# Nanobody mutations at the interface with Peroxiredoxin-2

The target was Peroxiredoxin-2 from Populus trichocarpa.

Target sequence: MAPIAVGDVLPDGKLAYFDEQDQLQEVSVHSLVAGKKVILFGVPGAFTPTCSLKHVPGFIEKAGELKSKGVTEILCISVNDPFVMKAWAKSYPENKHVKFLADGSATYTHALGLELNLQEKGLGTRSRRFALLVDDLKVKAANIEGGGEFTVSSADDILKDL

Starting nanobody, numbered sequentially along the chain: QVQLVESGGGMVQPGGSLRLSCAASGFISIFYMMSWVRRAPGKGPEWVSDIDNLFDQAYYADSVKGRFTISRDNAKNTLYLQMNSLKPEDTALYYCVKIGFIYGKRVESWGQGTQVTVSS

This is the structural model for those sequences.
Amino acid sequence: MAPIAVGDVLPDGKLAYFDEQDQLQEVSVHSLVAGKKVILFGVPGAFTPTCSLKHVPGFIEKAGELKSKGVTEILCISVNDPFVMKAWAKSYPENKHVKFLADGSATYTHALGLELNLQEKGLGTRSRRFALLVDDLKVKAANIEGGGEFTVSSADDILKDL
Amino acid sequence: QVQLVESGGGMVQPGGSLRLSCAASGFISIFYMMSWVRRAPGKGPEWVSDIDNLFDQAYYADSVKGRFTISRDNAKNTLYLQMNSLKPEDTALYYCVKIGFIYGKRVESWGQGTQVTVSS
């Protein structure tokens, strides 16, 4: 599957989360993002060091600036189940704007063409690190890492495209 | 029991080189970030460099970019800092730091430090 690229229409898919009433919900990606300017970023795994200590905190810190430039949703996805994503999201009590969504079977990550094989590290099939800027389903920026590196996919990097 | 033991410090002239080592024990480092932090006389701690062992990604403070290289040897569970083109302002006590994300919180374990002195 070719990686998602600038100019592509964002594929639809289903992601999972626990709502404020602790009920498991499934949501369409298109329903979250249609008609909106959004950031969709992905990480190799919840609770892993760079994801937890650099990537997510960067988007939380810059969320106000991103919203001032017209971004209405900031979505974090990972190949983890919704129980893990809920527990991970609780690590950030200061967070008001980043939504954590589970792609537990890697189905959406596969549709993006961004699967990363971390079997040798004991993590199984995961996601390459990335950040997409999407405007009404059309990909405007696609900052995709070769693997789990963190070189082009930060909040500061996306700000350059706004 | 986590132990971090730094070595390799000493006195050098400006323009010289040193290689710091940090022998680590009591944990497996692939799932932690390892860091070098320094404290110059009369100053607070200054971050120097991190390495993400999971993806082999290194990060550097602007003040040391191009002069310092962080690396590791997983077989020996040892972290290194190669310091080239040393300047008097690099004079400091250099600490090896293990950084984890434990129960949703950043947790740090520090070594005792090794002194680097750069002077004529």

All structures and effects on binding below are a model's predictions, presumably sensible guesses, and none was measured.

## CDR2 and the contacts around target P49 to K54

Step 1 made the binder mutations Y32->F + Y59->F. Y32 had grazed target P49, and Y59 had rested against target K54. Predicted binding was stronger, and this design became the template for further mutations. F59 kept target K54 and added target F150, while F32 stayed peripheral. The added aromatic contact may have helped, though the two mutations were not separated.

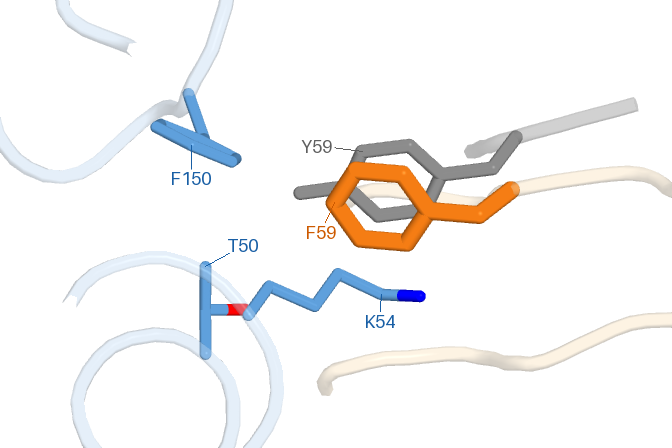
Binder Y59->F, with the old side chain gray, the new one orange and target T50, K54 and F150 blue. Here and below, any dashes link polar atoms that lie close in one sampled model; the text goes by what most predictions agree on, which may be fewer bonds.

Step 2 tried D52->H + F101->A. D52 had touched target P49 and hydrogen-bonded to target T50, and F101 had lain against target F47, S52, L53 and S91. Computed binding fell sharply. No reliable pose emerged, plausibly because a polar anchor and a broad hydrophobic contact were disrupted together.

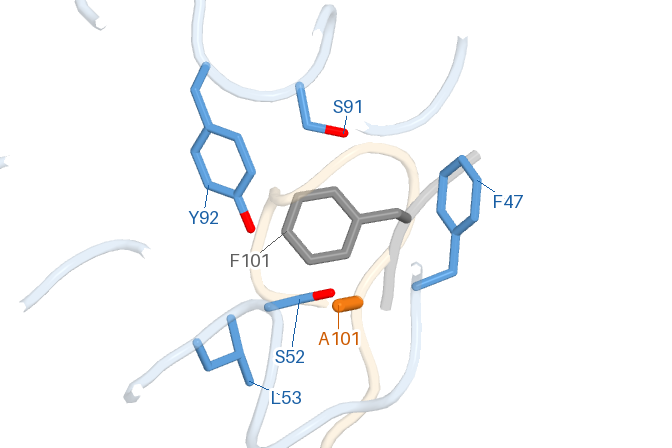
Binder F101->A beside target F47, S52, L53 and S91.

Step 3 paired M33->L + F101->S. M33 had touched target P49 and L53, and F101 the patch around target F47. The result was a predicted loss. L33 met target L53 and K54, while S101 found no lasting partner. Serine was probably too small for the patch, although leucine may share the blame.

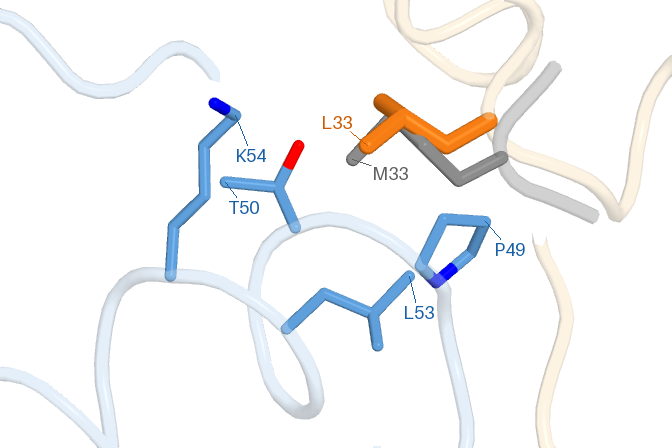
Binder M33->L beside target P49, L53 and K54.

In step 4, F55->H + Q57->V replaced a ring lying against target P44, L118 and G148, and a glutamine that touched target E149 and bonded to the target F150 backbone. Predicted binding was weaker. H55 hydrogen-bonded to target T48 but lost L118, and V57 kept only target E149. The new polar contact apparently could not replace the lost packing and backbone bond.

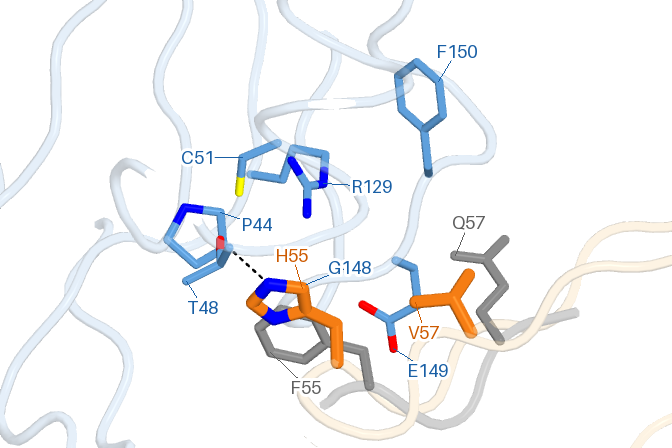
Binder F55->H + Q57->V near target P44, T48, G148, E149 and F150.

Step 5 introduced F31->I + Q57->I. F31 had only brushed target P49, K121 and L123, while Q57 had held target E149 and F150. Computed binding was about level, and the template stayed. I31 skimmed target F47 and P49, and I57 kept only target E149, suggesting that the glutamine's backbone bond was dispensable.

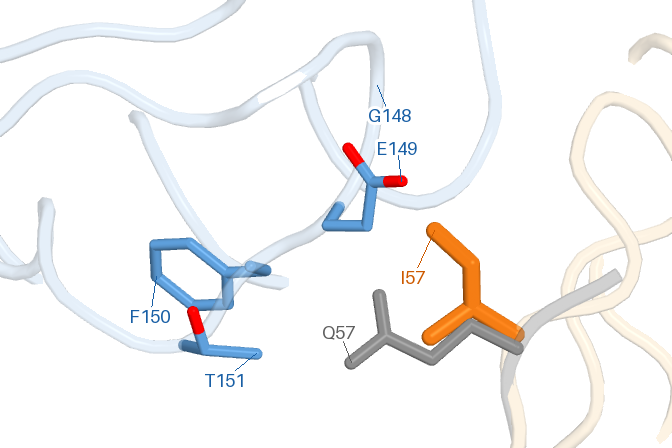
Binder Q57->I beside target E149 and F150.

Step 6, F55->V + F59->I, exchanged the rings facing target P44, L118 and G148 and target K54 and F150, respectively. The design probably ranked lower. V55 reached only target G148, I59 hardly met target K54, and binder L54 lost target K121 and L123. Smaller branched side chains may have covered these surfaces less well.

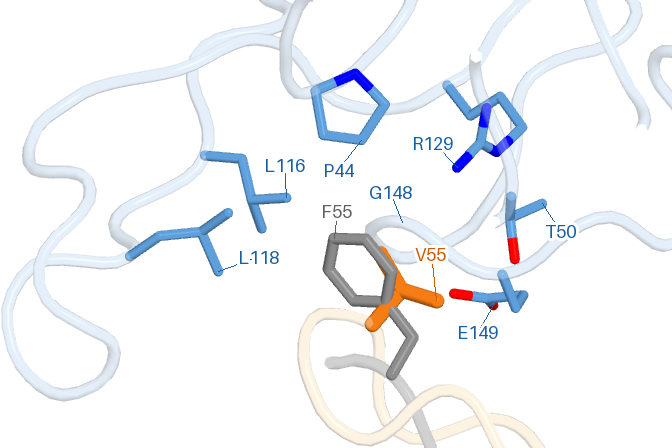
Binder F55->V near target P44, L118 and G148.

## The target's E149 loop and the surface around T50

Step 7 made Q57->Y + R106->L. Q57 had contacted target E149 and F150, and R106 had just reached target L53. A slight predicted gain made this the new template. Y57 lay along target E149 and T151, and L106 settled against target L53, which binder F101 no longer touched. Leucine plausibly suited that nonpolar neighbor better than arginine, but either mutation could have been responsible.

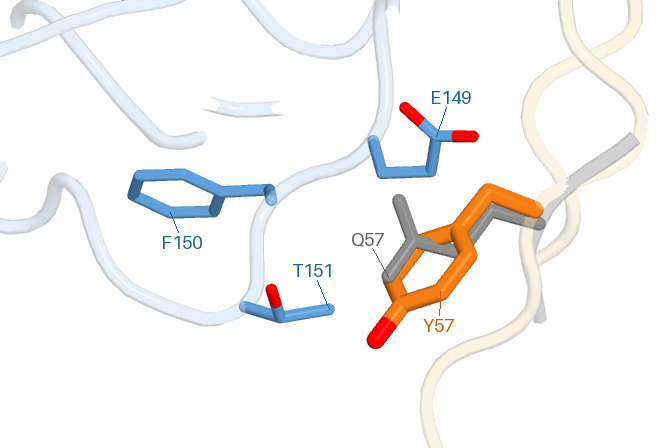
Binder Q57->Y beside target E149, F150 and T151.

Step 8 tested F55->N + F101->H. F55 had covered target P44, L116, L118 and G148, and F101 target F47, S52 and S91. The pair was predicted to weaken binding. N55 retained only target G148, and H101 only target F47, with a hydrogen bond to its backbone. More polar side chains again seemed poor substitutes for phenylalanine.

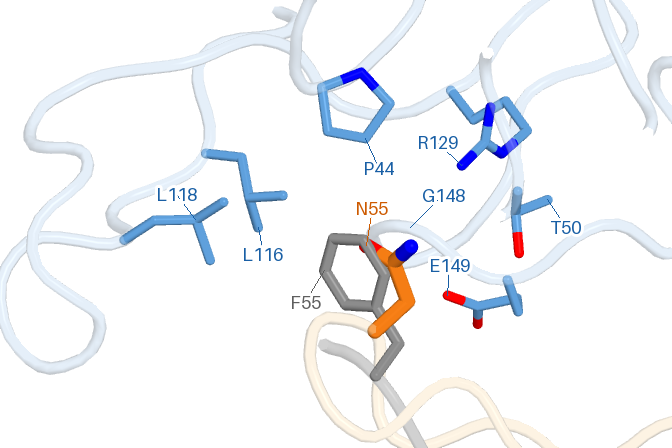
Binder F55->N near target P44, L116, L118 and G148.

Step 9 made D52->M alone, replacing the aspartate that touched target P49 and bonded to the side chain and backbone of target T50. The design ranked far lower and could not be placed reliably on the target. Together with step 2, this suggested that the site needs a short hydrogen-bond acceptor and accommodates larger residues poorly.

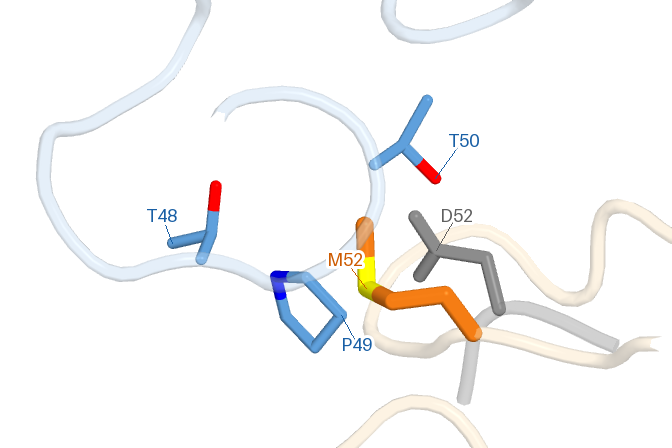
Binder D52->M beside target T48, P49 and T50.

In step 10, M33->Y changed the residue lying against target P49 and L53. The predicted loss was large. Y33 kept both and added target K54, but binder D52 lost target P49 and the T50 backbone bond, and binder Y57 lost target E149. The rigid ring may have pushed its neighbors out of place.

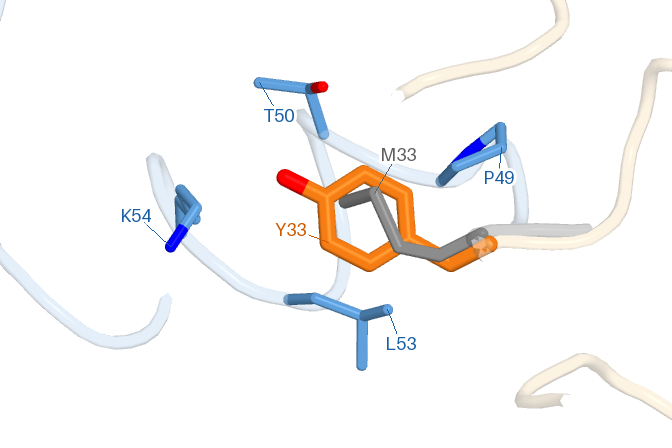
Binder M33->Y beside target P49, T50, L53 and K54.

Step 11 combined L54->Q + Y57->I. L54 had nestled among target T48, K121 and L123, and Y57 had touched target E149 and T151. Computed binding went down. Q54 kept the backbone hydrogen bond to target K121 but none of the packing, while I57 met target T50 and E149. Losing leucine's nonpolar contacts seemed the likelier cause.

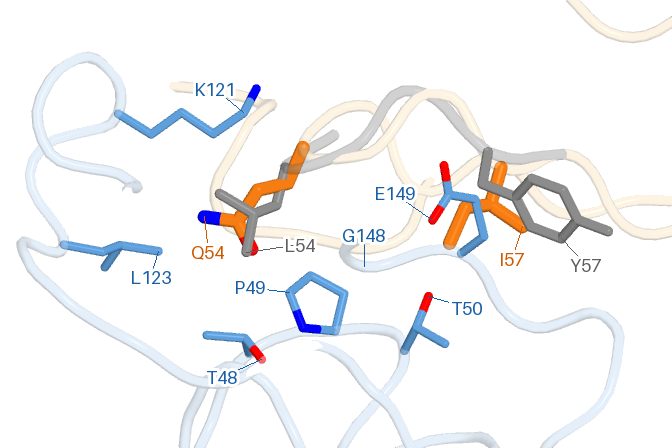
Binder L54->Q + Y57->I near target T48, T50, K121, L123 and E149.

## CDR1 and CDR3 around target P49 and L53

Step 12, F32->W, enlarged a residue in marginal contact with target P49. Predicted binding was essentially unchanged, and the mutation was not kept. W32 also only grazed that proline, so the larger ring probably had little to engage.

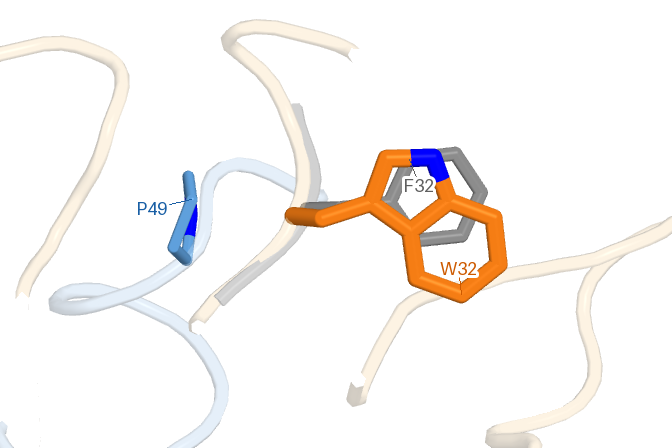
Binder F32->W beside target P49.

Step 13 tried M33->L + L106->Y. Both old residues had touched target L53, and M33 also target P49. Predicted binding was much weaker. Those contacts survived and Y106 bonded to the target S52 backbone, but binder F31 lost target L123 and binder D52 loosened its hold on target P49 and T50. The contacts did not clearly explain so large a drop, though M33->L had also featured in the loss at step 3.

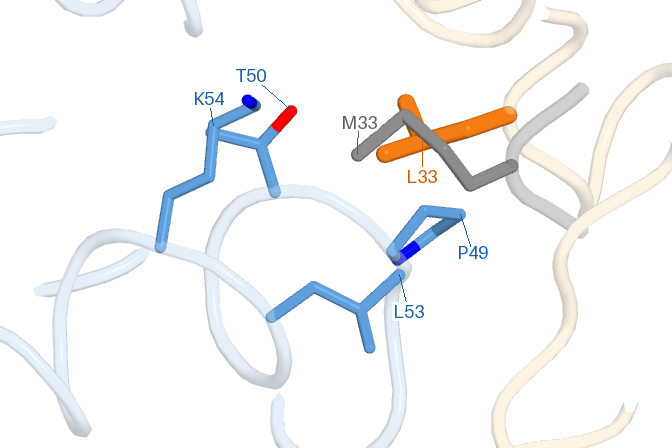
Binder M33->L beside target P49, T50 and L53.

Step 14 introduced Y57->I + I99->W. Y57 had lain along target E149 and T151, and I99 against target L53. The design ranked about the same and was set aside. I57 touched target T50 and E149, and W99 stayed on target L53. Both positions appeared tolerant, unless opposing effects cancelled.

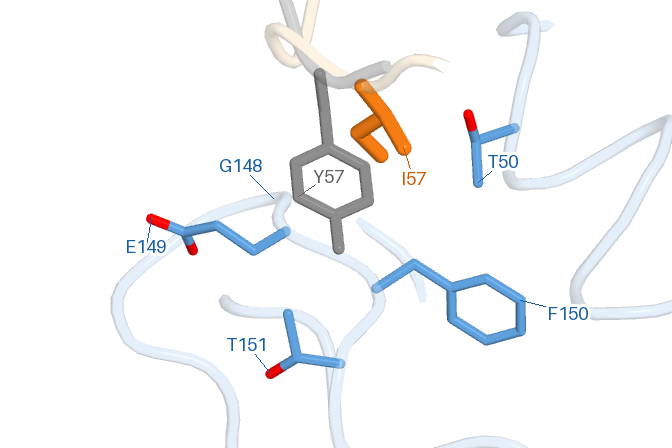
Binder Y57->I near target T50, E149 and T151.

## Around target K54, F150 and L123

Step 15, F59->Y, restored the starting residue where phenylalanine had touched target K54 and F150. Computed binding went up, and this became the template. Y59 kept both contacts and added a hydrogen bond to the target F150 backbone, the likely source of the gain. The starting tyrosine had lacked that bond, so its value may depend on the surrounding residues, and step 1 may have owed more to Y32->F. Binder D52 lost target P49 and the T50 backbone bond here too, so those losses alone were unlikely to explain steps 10 and 13.

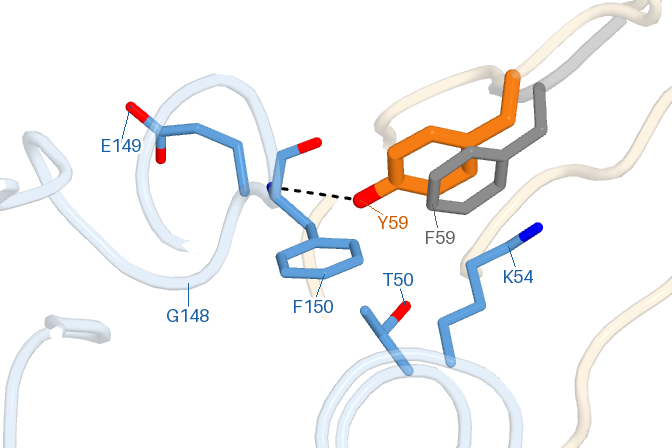
Binder F59->Y beside target K54 and F150.

Step 16 made F31->Y + D50->W. F31 had touched target L123, and D50 had formed a salt bridge with target K54. The pair was predicted to weaken binding greatly. Y31 added a bond to the target K121 backbone, while W50 touched target K54 without pairing with its charge, and binder Y59 lost that lysine. Replacing the salt bridge with a bulky ring was the more plausible cause.

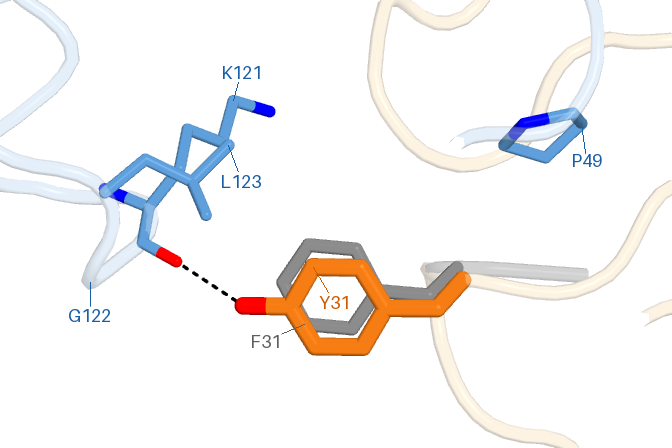
Binder F31->Y near target K121 and L123.

## The whole interface

The best design came from step 15 and ranked far higher than the start, carrying Y32->F + Q57->Y + R106->L. Its interface was predicted with confidence.

Final nanobody: QVQLVESGGGMVQPGGSLRLSCAASGFISIFFMMSWVRRAPGKGPEWVSDIDNLFDYAYYADSVKGRFTISRDNAKNTLYLQMNSLKPEDTALYYCVKIGFIYGKLVESWGQGTQVTVSS

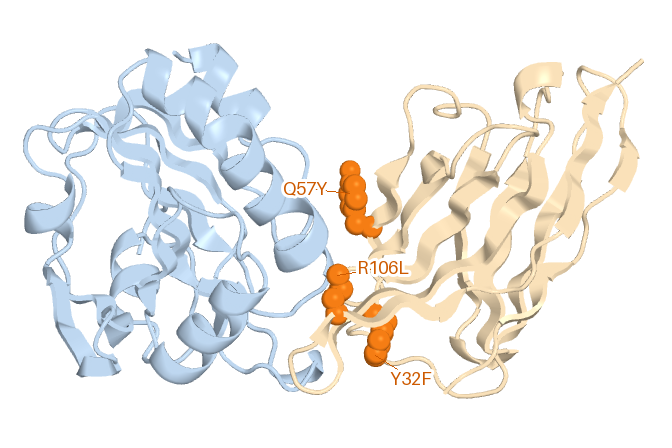
The final complex, with the target pale blue, the binder pale orange and side chains that differ from the start as orange spheres.

The predictions favored a binder with two short acidic anchors, D50 pairing with target K54 and D52 hydrogen-bonding to target T50. Around them they favored nonpolar side chains: flexible M33 against target P49 and L53, L54 among target T48, K121 and L123, F55 over target P44, L118 and G148, and F101 against target F47, S52 and S91. Tyrosine was preferred at binder position 59 when it could reach the target F150 backbone.

Binder positions 31, 32, 57 and 99 seemed more permissive, and Y57 with L106 gave only a small predicted benefit. The predictions argued against bulky replacements for either aspartate, tyrosine or leucine in place of M33, and small or polar residues at binder positions 54, 55 and 101, though much of that evidence came from paired mutations. New hydrogen bonds did not rescue predicted binding in designs that gave up this core packing or the salt bridge.